# Shaping a minibinder for a grapevine NB-ARC domain

The starting design is a 64-residue minibinder that meets its target, an NB-ARC domain-containing protein from Vitis vinifera, with a helix and a strand. The binding effects below may be plausible, but they and the structures are predictions, not measurements.

Target sequence: MLQTPFTVGLNGSKIIVTTRSDKVASVMRSVHIHHLGQLSFEDCWSLFAKHAFENGDSSLHPELEEIGKGIVKKCKGLPLAAKTLGGALYSELRVKEWEFVLNSETWDLPNDEILPALRLSYSFLPSHLKRCFAYCSIFPKDYEFEKEILILLWMAEGFLQQFENKKTMEEVGDGYFYDLLSRSFFQKSNSHKSYFWDKGWRVEEAFAHWWKSCHSRAAECG

Starting binder: RSREEMYEKAYTAVMNFLFMVFPNTEWDMYNWEDFYNEDGRKVFAFYFENEDGDEIEVEYEFAQ

Here is the predicted structure of the unmutated complex.
């Protein structure tokens, strides 16, 4: 069986894929990846929509679809930008909130290509989630945490709000955690092989880097 | 730049790539290795298998 090598470039770096599987090779032949870490508009839109709309289906929201495609153009083919903004807008159906992201002056800053998306995603967070995520800045780079421990830490800091007296503090914390997860602020640790959802979590790589190496934390954005 | 830092960068890029290209597939890494290629560039090769037994080798080649 012949191996089918595929090469994708990224700013001088390369990804090279080899497979003996006809199914895998078929997928690789249909992929429109021109550069490692940069996608065609269509692929970037697909990634954004996957994270922004339930089941990735934008067809029920044509106004949001139009605005979202504008946002994706601002992402300039960067997968992480599309992913983080799609996640940040998940379950947001108000057109004005999507327009706020599209029309932000942050896109016009002459900085790192990914920084506007990260800054906007963080700025878009409700204040209670922003506080909870900002707390995670105390973690070392690549620190793995357990969901239940993080919730207990948030509880100890007084970050959990019981506006609806029907939920325990643990349930409120779960809600906050999964809201941040759905917005792509957390990821599973790459060193774990199991799917224990309450273990092996870390701050998403780009945000972790942004917080440790950049002075533009979101204090002024928010 | 340590070998561990390069591994982390390579692995993260590879997993993001697999997520992008195979969004509905769970890939289990069963091996990896690192080496320098003919151009003297550092390479990390990762070996994955999915539930159906399909295999994929993904190499990340550093620029310098």
């Amino acid at each position: 069986m012949l191996q089918t090598p595929f090469t994708v470039g990224l700013n001088g770096s390369k990804i090279i894929v080899t497979t003996r599987s006809d199914k895998v090779a078929s997928v690789m032949r249909s992929v429109h990846i021109h550069h490692l870490g940069q996608l065609s508009f269509e692929d970037c839109w697909s990634l954004f929509a996957k994270h922004a709309f339930e089941n990735g289906d934008s067809s029920l929201h044509p106004e949001l679809e139009e605005i979202g495609k504008g946002i994706v153009k601002k992402c300039k083919g960067l997968p992480l930008a599309a992913k983080t903004l799609g996640g940040a807008l998940y379950s947001e159906l108000r057109v004005k909130e999507w327009e706020f992201v599209l029309n932000s002056e942050t896109w016009d800053l002459p900085n790192d290509e990914i920084l506007p998306a990260l800054r906007l995603s963080y700025s878009f967070l409700p204040s209670h989630l922003k506080r909870c995520f900002a707390y995670c800045s105390i973690f070392p780079k690549d620190y793995e945490f357990e969901k239940e421990i993080l919730i207990l830490l948030w509880m100890a800091e007084g970050f959990l709000q019981q506006f609806e007296n029907k939920k325990t503090m643990e349930e409120v914390g779960d809600g906050y955690f999964y809201d941040l997860l759905s917005r792509s602020f957390f990821q599973k640790s790459n060193s774990h092989k199991s799917y224990f959802w309450d273990k092996g979590w870390r701050v998403e790589e780009a945000f972790a880097h942004w917080w440790k190496s950049c002075h533009s934390r979101a204090a002024e954005c928010g | 730049r340590s070998r561990e830092e390069m591994y982390e960068k390579a692995y993260t890029a590879v997993m993001n790539f697999l997520f992008m290209v195979f969004p509905n597939t769970e890939w289990d890494m069963y091996n990896w290795e690192d080496f320098y290629n003919e151009d003297g560039r550092k390479v990390f090769a990762f070996y994955f298998e999915n539930e159906d037994g399909d295999e994929i080798e993904v190499e990340y080649e550093f620029a310098q």

The binder's third strand runs alongside the target's Lys14 to Thr18, paired through backbone hydrogen bonds. Phe17 and Val21 on its first helix, with Phe22 and Trp27 just beyond, cover a hydrophobic target patch that includes Ile15, Val17, Val24, Met28 and Val31. Binder Asp52 and Asp54 form salt bridges with target Lys23.

Each trial modifies the best design so far, which I call the reference.

## Trial 1: phenylalanine 19 to leucine

The predicted affinity of the leucine 19 variant, set against the starting design, comes out ahead. This helix position trades contact with target Leu47 for Pro79 and Lys83, while binder Pro23 and Asn24 gain hydrogen bonds to target Lys50. A smaller, still hydrophobic side chain may let the helix settle better. This becomes the reference.

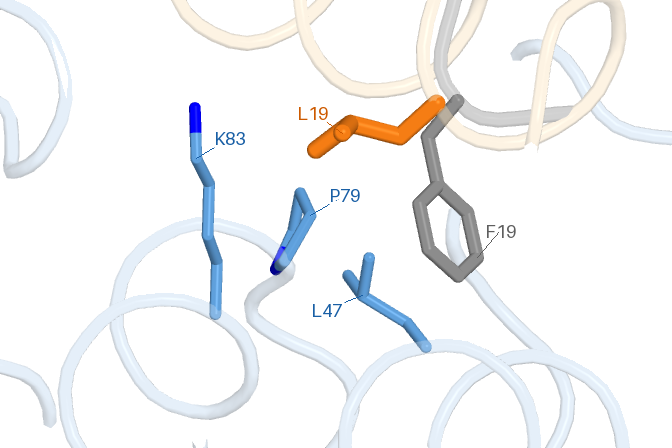
Phenylalanine 19 to leucine, with the old binder laid onto the new pose, the old side chain gray, the new one orange, and target Leu47, Pro79 and Lys83 blue. In every panel, a dashed line is a polar contact in that particular model; the text follows the consensus of the predictions, so the two can differ.

## Trial 2: glutamate 5 to aspartate, threonine 12 to valine

With both helix replacements, the binder is expected to bind more tightly. Asp5 hydrogen-bonds to target His209, where glutamate had no lasting contact. Thr12 only grazed target Leu80, whereas Val12, with a methyl in place of the hydroxyl, nestles against Leu80 and Ile114. Binder Asn24 loses its bond to target Lys50. Either replacement could account for the gain, and both are carried forward.

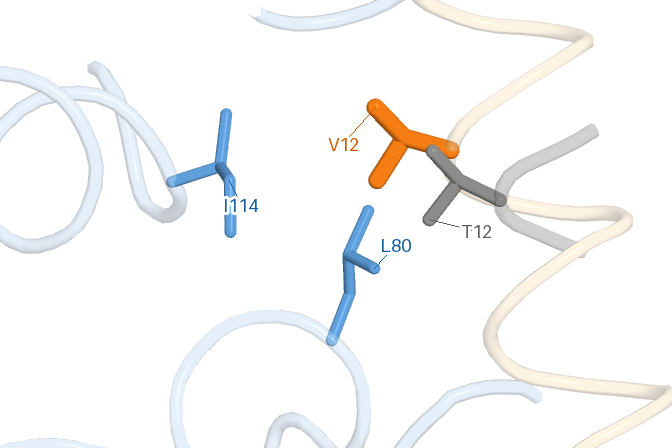
Threonine 12 to valine, beside target Leu80 and Ile114.

## Trial 3: aspartate 28 to serine

Serine goes in at 28, and modelled binding holds about steady. Both residues lie against target Lys188 from the binder's first strand, so the negative charge seems to add little. The reference keeps aspartate.

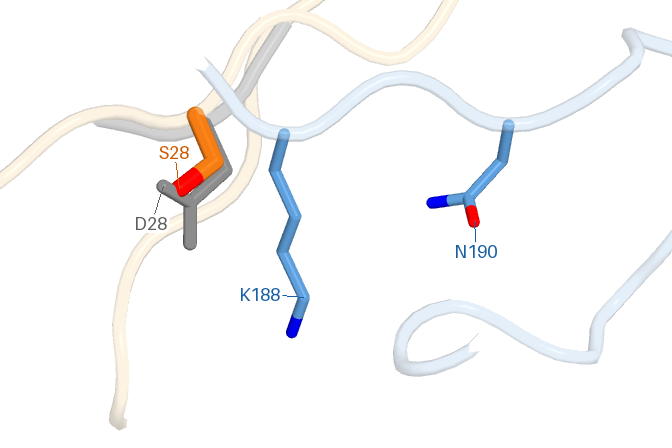
Aspartate 28 to serine, with target Lys188 and Asn190.

## Trial 4: leucine 19 to aspartate, glutamate 61 to alanine

Against the reference, this double variant's predicted affinity falls far behind, and no reliable bound arrangement emerges. In the reference, Leu19 sits among target Leu47, Pro79, Leu80 and Lys83, a largely nonpolar setting where a carboxylate is probably costly. Glu61, on the third strand, has backbone pairing and a salt bridge with target Lys14, and alanine cannot supply the latter. The blame can't be divided, and neither replacement is kept.

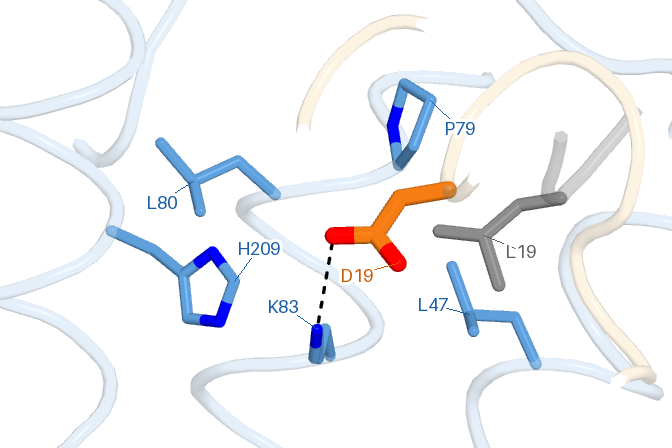
Leucine 19 to aspartate, with target Leu47, Pro79, Leu80, Lys83 and His209.

## Trial 5: asparagine 16 to phenylalanine

With phenylalanine at 16, the binder is expected to bind far less tightly. The model cannot place it with any certainty. On the helix, Asn16 touches target Pro79 and hydrogen-bonds to the backbone of Leu80. A phenyl ring cannot make that bond and may be too bulky besides. Asparagine stays.

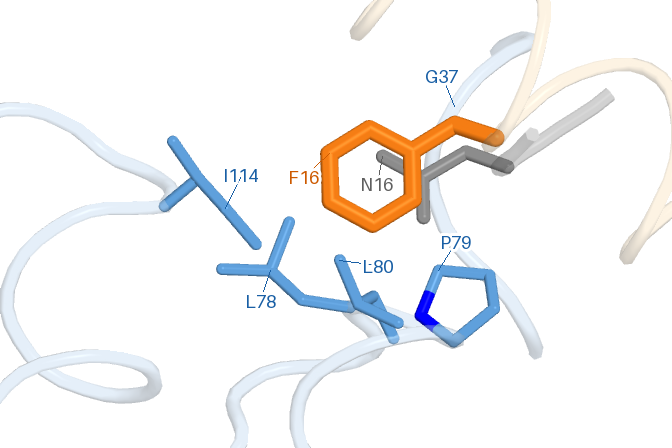
Asparagine 16 to phenylalanine, near target Leu78, Pro79, Leu80 and Ile114.

## Trial 6: tyrosine 7 to asparagine

Putting asparagine at 7 makes computed binding drop. Tyr7 extends from the helix to lie against target Glu205 and hydrogen-bond to it, while Asn7 keeps no stable contact. Asparagine can hydrogen-bond too, but it probably lacks the reach. The reference is unchanged.

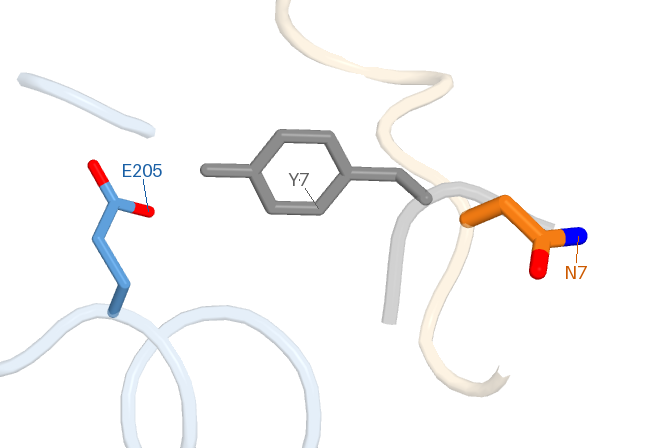
Tyrosine 7 to asparagine, with target Glu205.

## Trial 7: proline 23 to threonine

The threonine 23 variant comes out far behind the reference in predicted affinity, with no trustworthy model of the complex. Pro23, in the loop after the helix, hydrogen-bonds through its backbone to target Lys50. Threonine has the same carbonyl, so the contact alone doesn't explain this. My guess is that proline's rigidity holds the loop in shape. It stays.

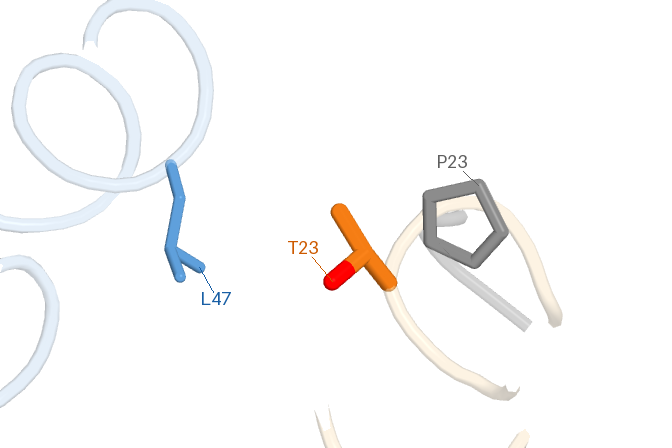
Proline 23 to threonine, near target Leu47.

## Trial 8: glutamate 57 to alanine

With alanine at 57, the binder is expected to bind about as tightly. This third-strand position stops leaning on target Thr18 but keeps its backbone hydrogen bond to it, which suggests the pairing matters more than the side chain. The replacement is not adopted.

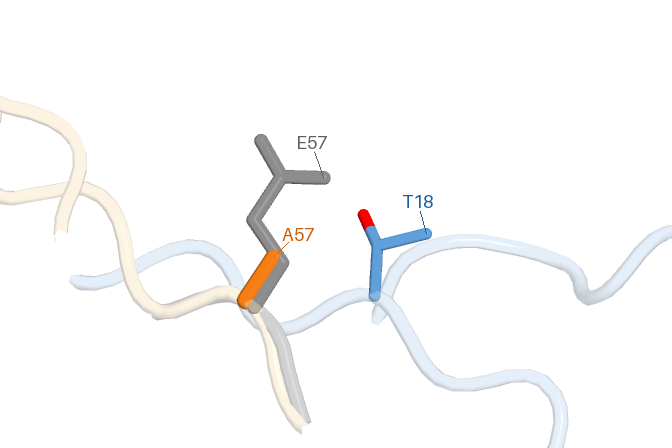
Glutamate 57 to alanine, opposite target Thr18.

## Trial 9: alanine 63 to leucine

Leucine is tried at 63, and binding holds roughly steady, per the model. Ala63, in the binder's tail, touches target Gly12. Leu63 also reaches Ser13 and Lys14 and adds a backbone hydrogen bond with Gly12. Extra contact at a possibly mobile chain end evidently buys little, and the reference keeps alanine.

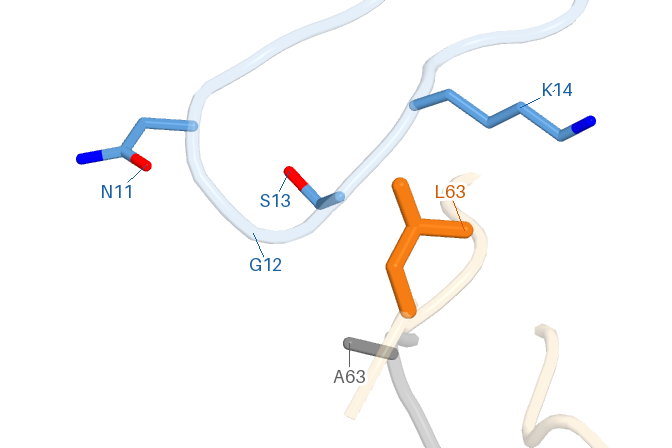
Alanine 63 to leucine, along target Asn11, Gly12, Ser13 and Lys14.

## Trial 10: glutamate 4 to aspartate

The computed affinity of the aspartate 4 variant comes out ahead of the reference. Near the start of the helix, Glu4 made a backbone hydrogen bond to target His209, which Asp4 only brushes in this model. Binder Tyr7 gains contact with target Lys141. These shifts don't clearly explain the gain, but Asp4 joins the reference.

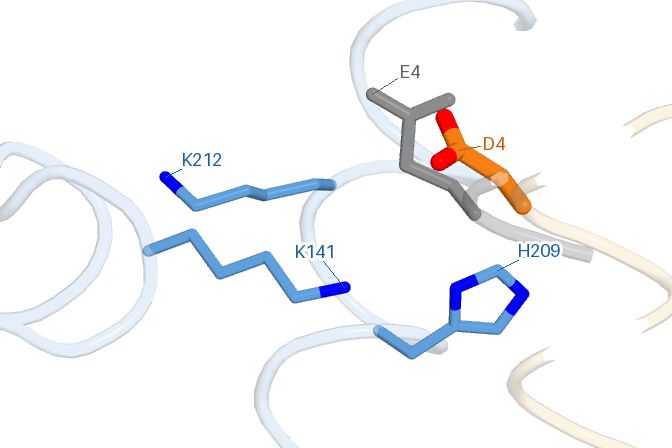
Glutamate 4 to aspartate, with target Lys141, His209 and Lys212.

## Trial 11: glutamate 8 to methionine

With methionine at 8, the binder is expected to bind more tightly. Glu8 rested against target His209, and Met8 covers both His209 and Ala206. A flexible, uncharged side chain probably suits this spot on the helix because it can bury surface without stripping water from a carboxylate. Met8 is carried forward.

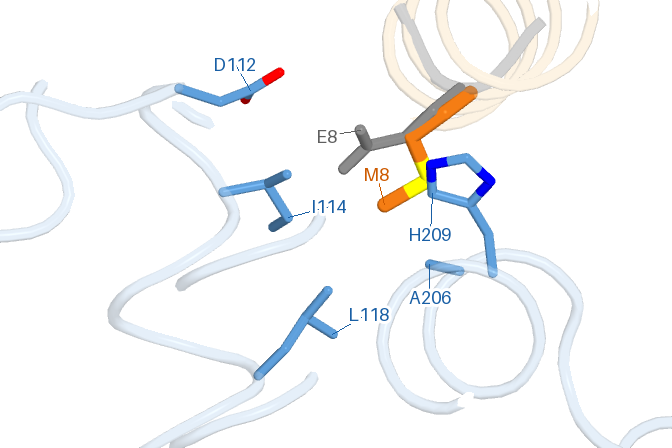
Glutamate 8 to methionine, with target Ile114, Leu118, Ala206 and His209.

## Trial 12: glutamate 59 to leucine

Leucine takes position 59, and modelled binding stays about level. The third strand's backbone hydrogen bond to target Ile16 persists. Elsewhere, binder Asp4 gains a salt bridge with target Lys141, and binder Glu57 swaps close packing against target Thr18 for a hydrogen bond, with no apparent net benefit. Glutamate remains.

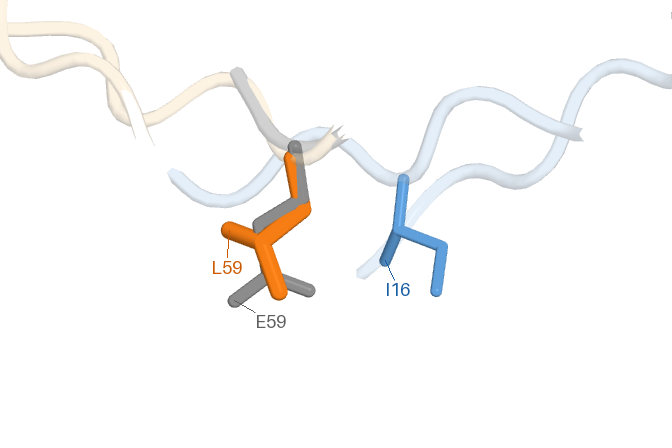
Glutamate 59 to leucine, opposite target Ile16.

## Trial 13: asparagine 16 to serine

Set against the reference, the serine 16 variant comes out about even in predicted affinity. Like asparagine, serine touches target Pro79 and hydrogen-bonds to the Leu80 backbone. Binder Val12 picks up target Leu78, while binder Met20 loses target Gln38. Taken with the phenylalanine result, this suggests the site needs a compact hydrogen-bonding residue. The reference keeps Asn16.

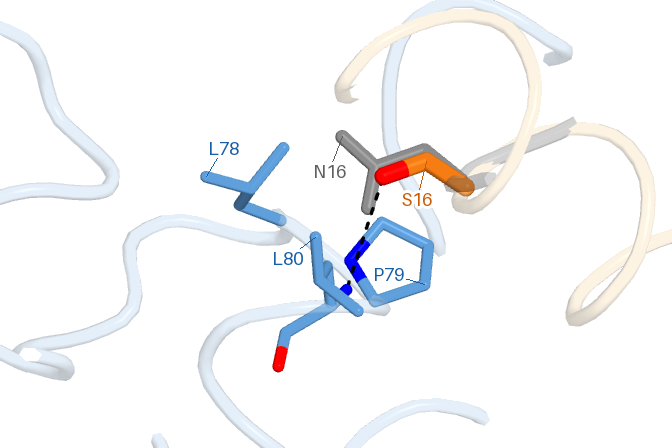
Asparagine 16 to serine, beside target Leu78, Pro79 and Leu80.

## Trial 14: tyrosine 11 to histidine

With histidine at 11, the binder is expected to bind far less tightly. From the helix, Tyr11 hydrogen-bonds to target Gln187 and Glu204 and lies across Glu204, Glu205 and Ala206. His11 keeps only the Glu205 and Ala206 contacts, probably because it is too short. Binder Met8 also shifts from target Ala206 to Leu115, and binder Met15 loses target Leu80. Tyrosine stays.

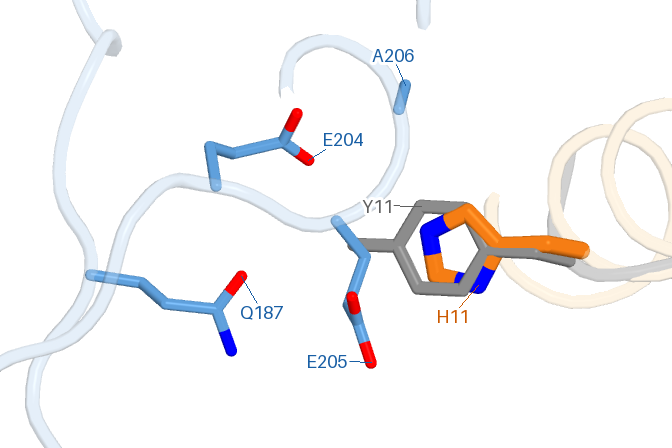
Tyrosine 11 to histidine, with target Gln187, Glu204, Glu205 and Ala206.

## Trial 15: glutamate 59 to valine

Valine is tried at 59, and computed binding is essentially unchanged. It keeps the backbone bond to target Ile16 and adds side-chain contact there, while binder Glu57 loses its packing against target Thr18. Glutamate, leucine and valine all serve, so the backbone seems to do the work. The reference stands.

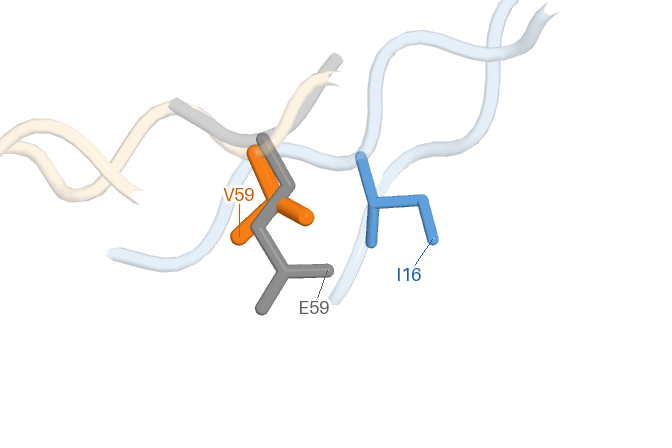
Glutamate 59 to valine, opposite target Ile16.

## Trial 16: tyrosine 60 to phenylalanine

The predicted affinity of the phenylalanine 60 variant comes out about even with the reference. Removing the hydroxyl from this third-strand residue costs a hydrogen bond to target Ser13, but the ring still rests there. That bond appears dispensable. The replacement is not kept.

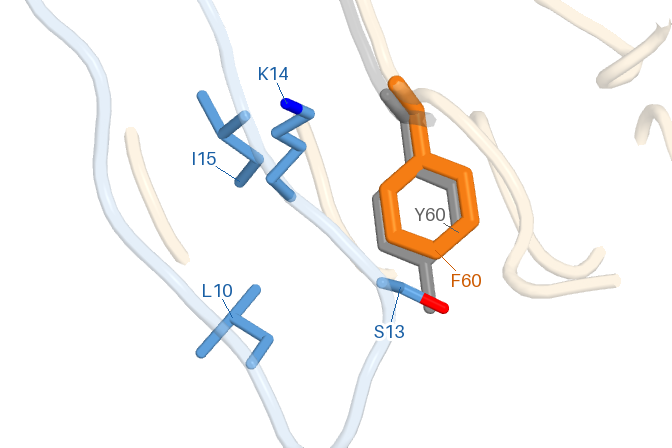
Tyrosine 60 to phenylalanine, with target Leu10, Ser13, Lys14 and Ile15.

## The best design and what this target wants

The best design is the reference from trial 11, carrying Asp4, Asp5, Met8, Val12 and Leu19, all on the first helix. Its interface is modelled with confidence, and it is predicted to bind far better than the start.

Final binder: RSRDDMYMKAYVAVMNFLLMVFPNTEWDMYNWEDFYNEDGRKVFAFYFENEDGDEIEVEYEFAQ

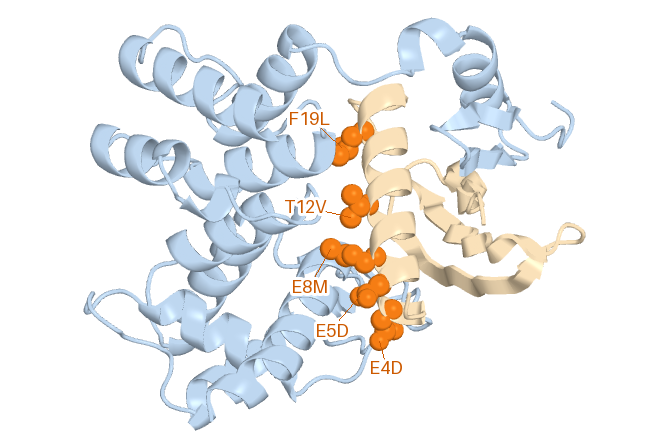
The final complex, with the target pale blue, the binder pale orange and the side chains that differ from the start as orange spheres.

The predictions favor a helix with nonpolar side chains at binder positions 8, 12 and 19: methionine by target Ala206 and His209, valine by Leu80 and Ile114, and leucine by Pro79 and Lys83. Valine was only tested together with Asp5, and the advantage of Asp4 remains unexplained.

They also favor the long reach of binder Tyr7 and Tyr11 toward target Gln187, Glu204 and Glu205, a compact polar residue at 16 for the target's Leu80 backbone, and proline at 23. The third strand appears to rely on backbone pairing, since it tolerates the replacements tried at 57, 59 and 60. The aromatic contacts of binder Phe17, Phe22 and Trp27 and the salt bridges to target Lys23 persist, though they were never tested.

The changes to avoid, on these predictions, are shortening Tyr7 or Tyr11, putting a bulky ring at 16, replacing Pro23 with threonine, and combining a charge at 19 with the loss of Glu61.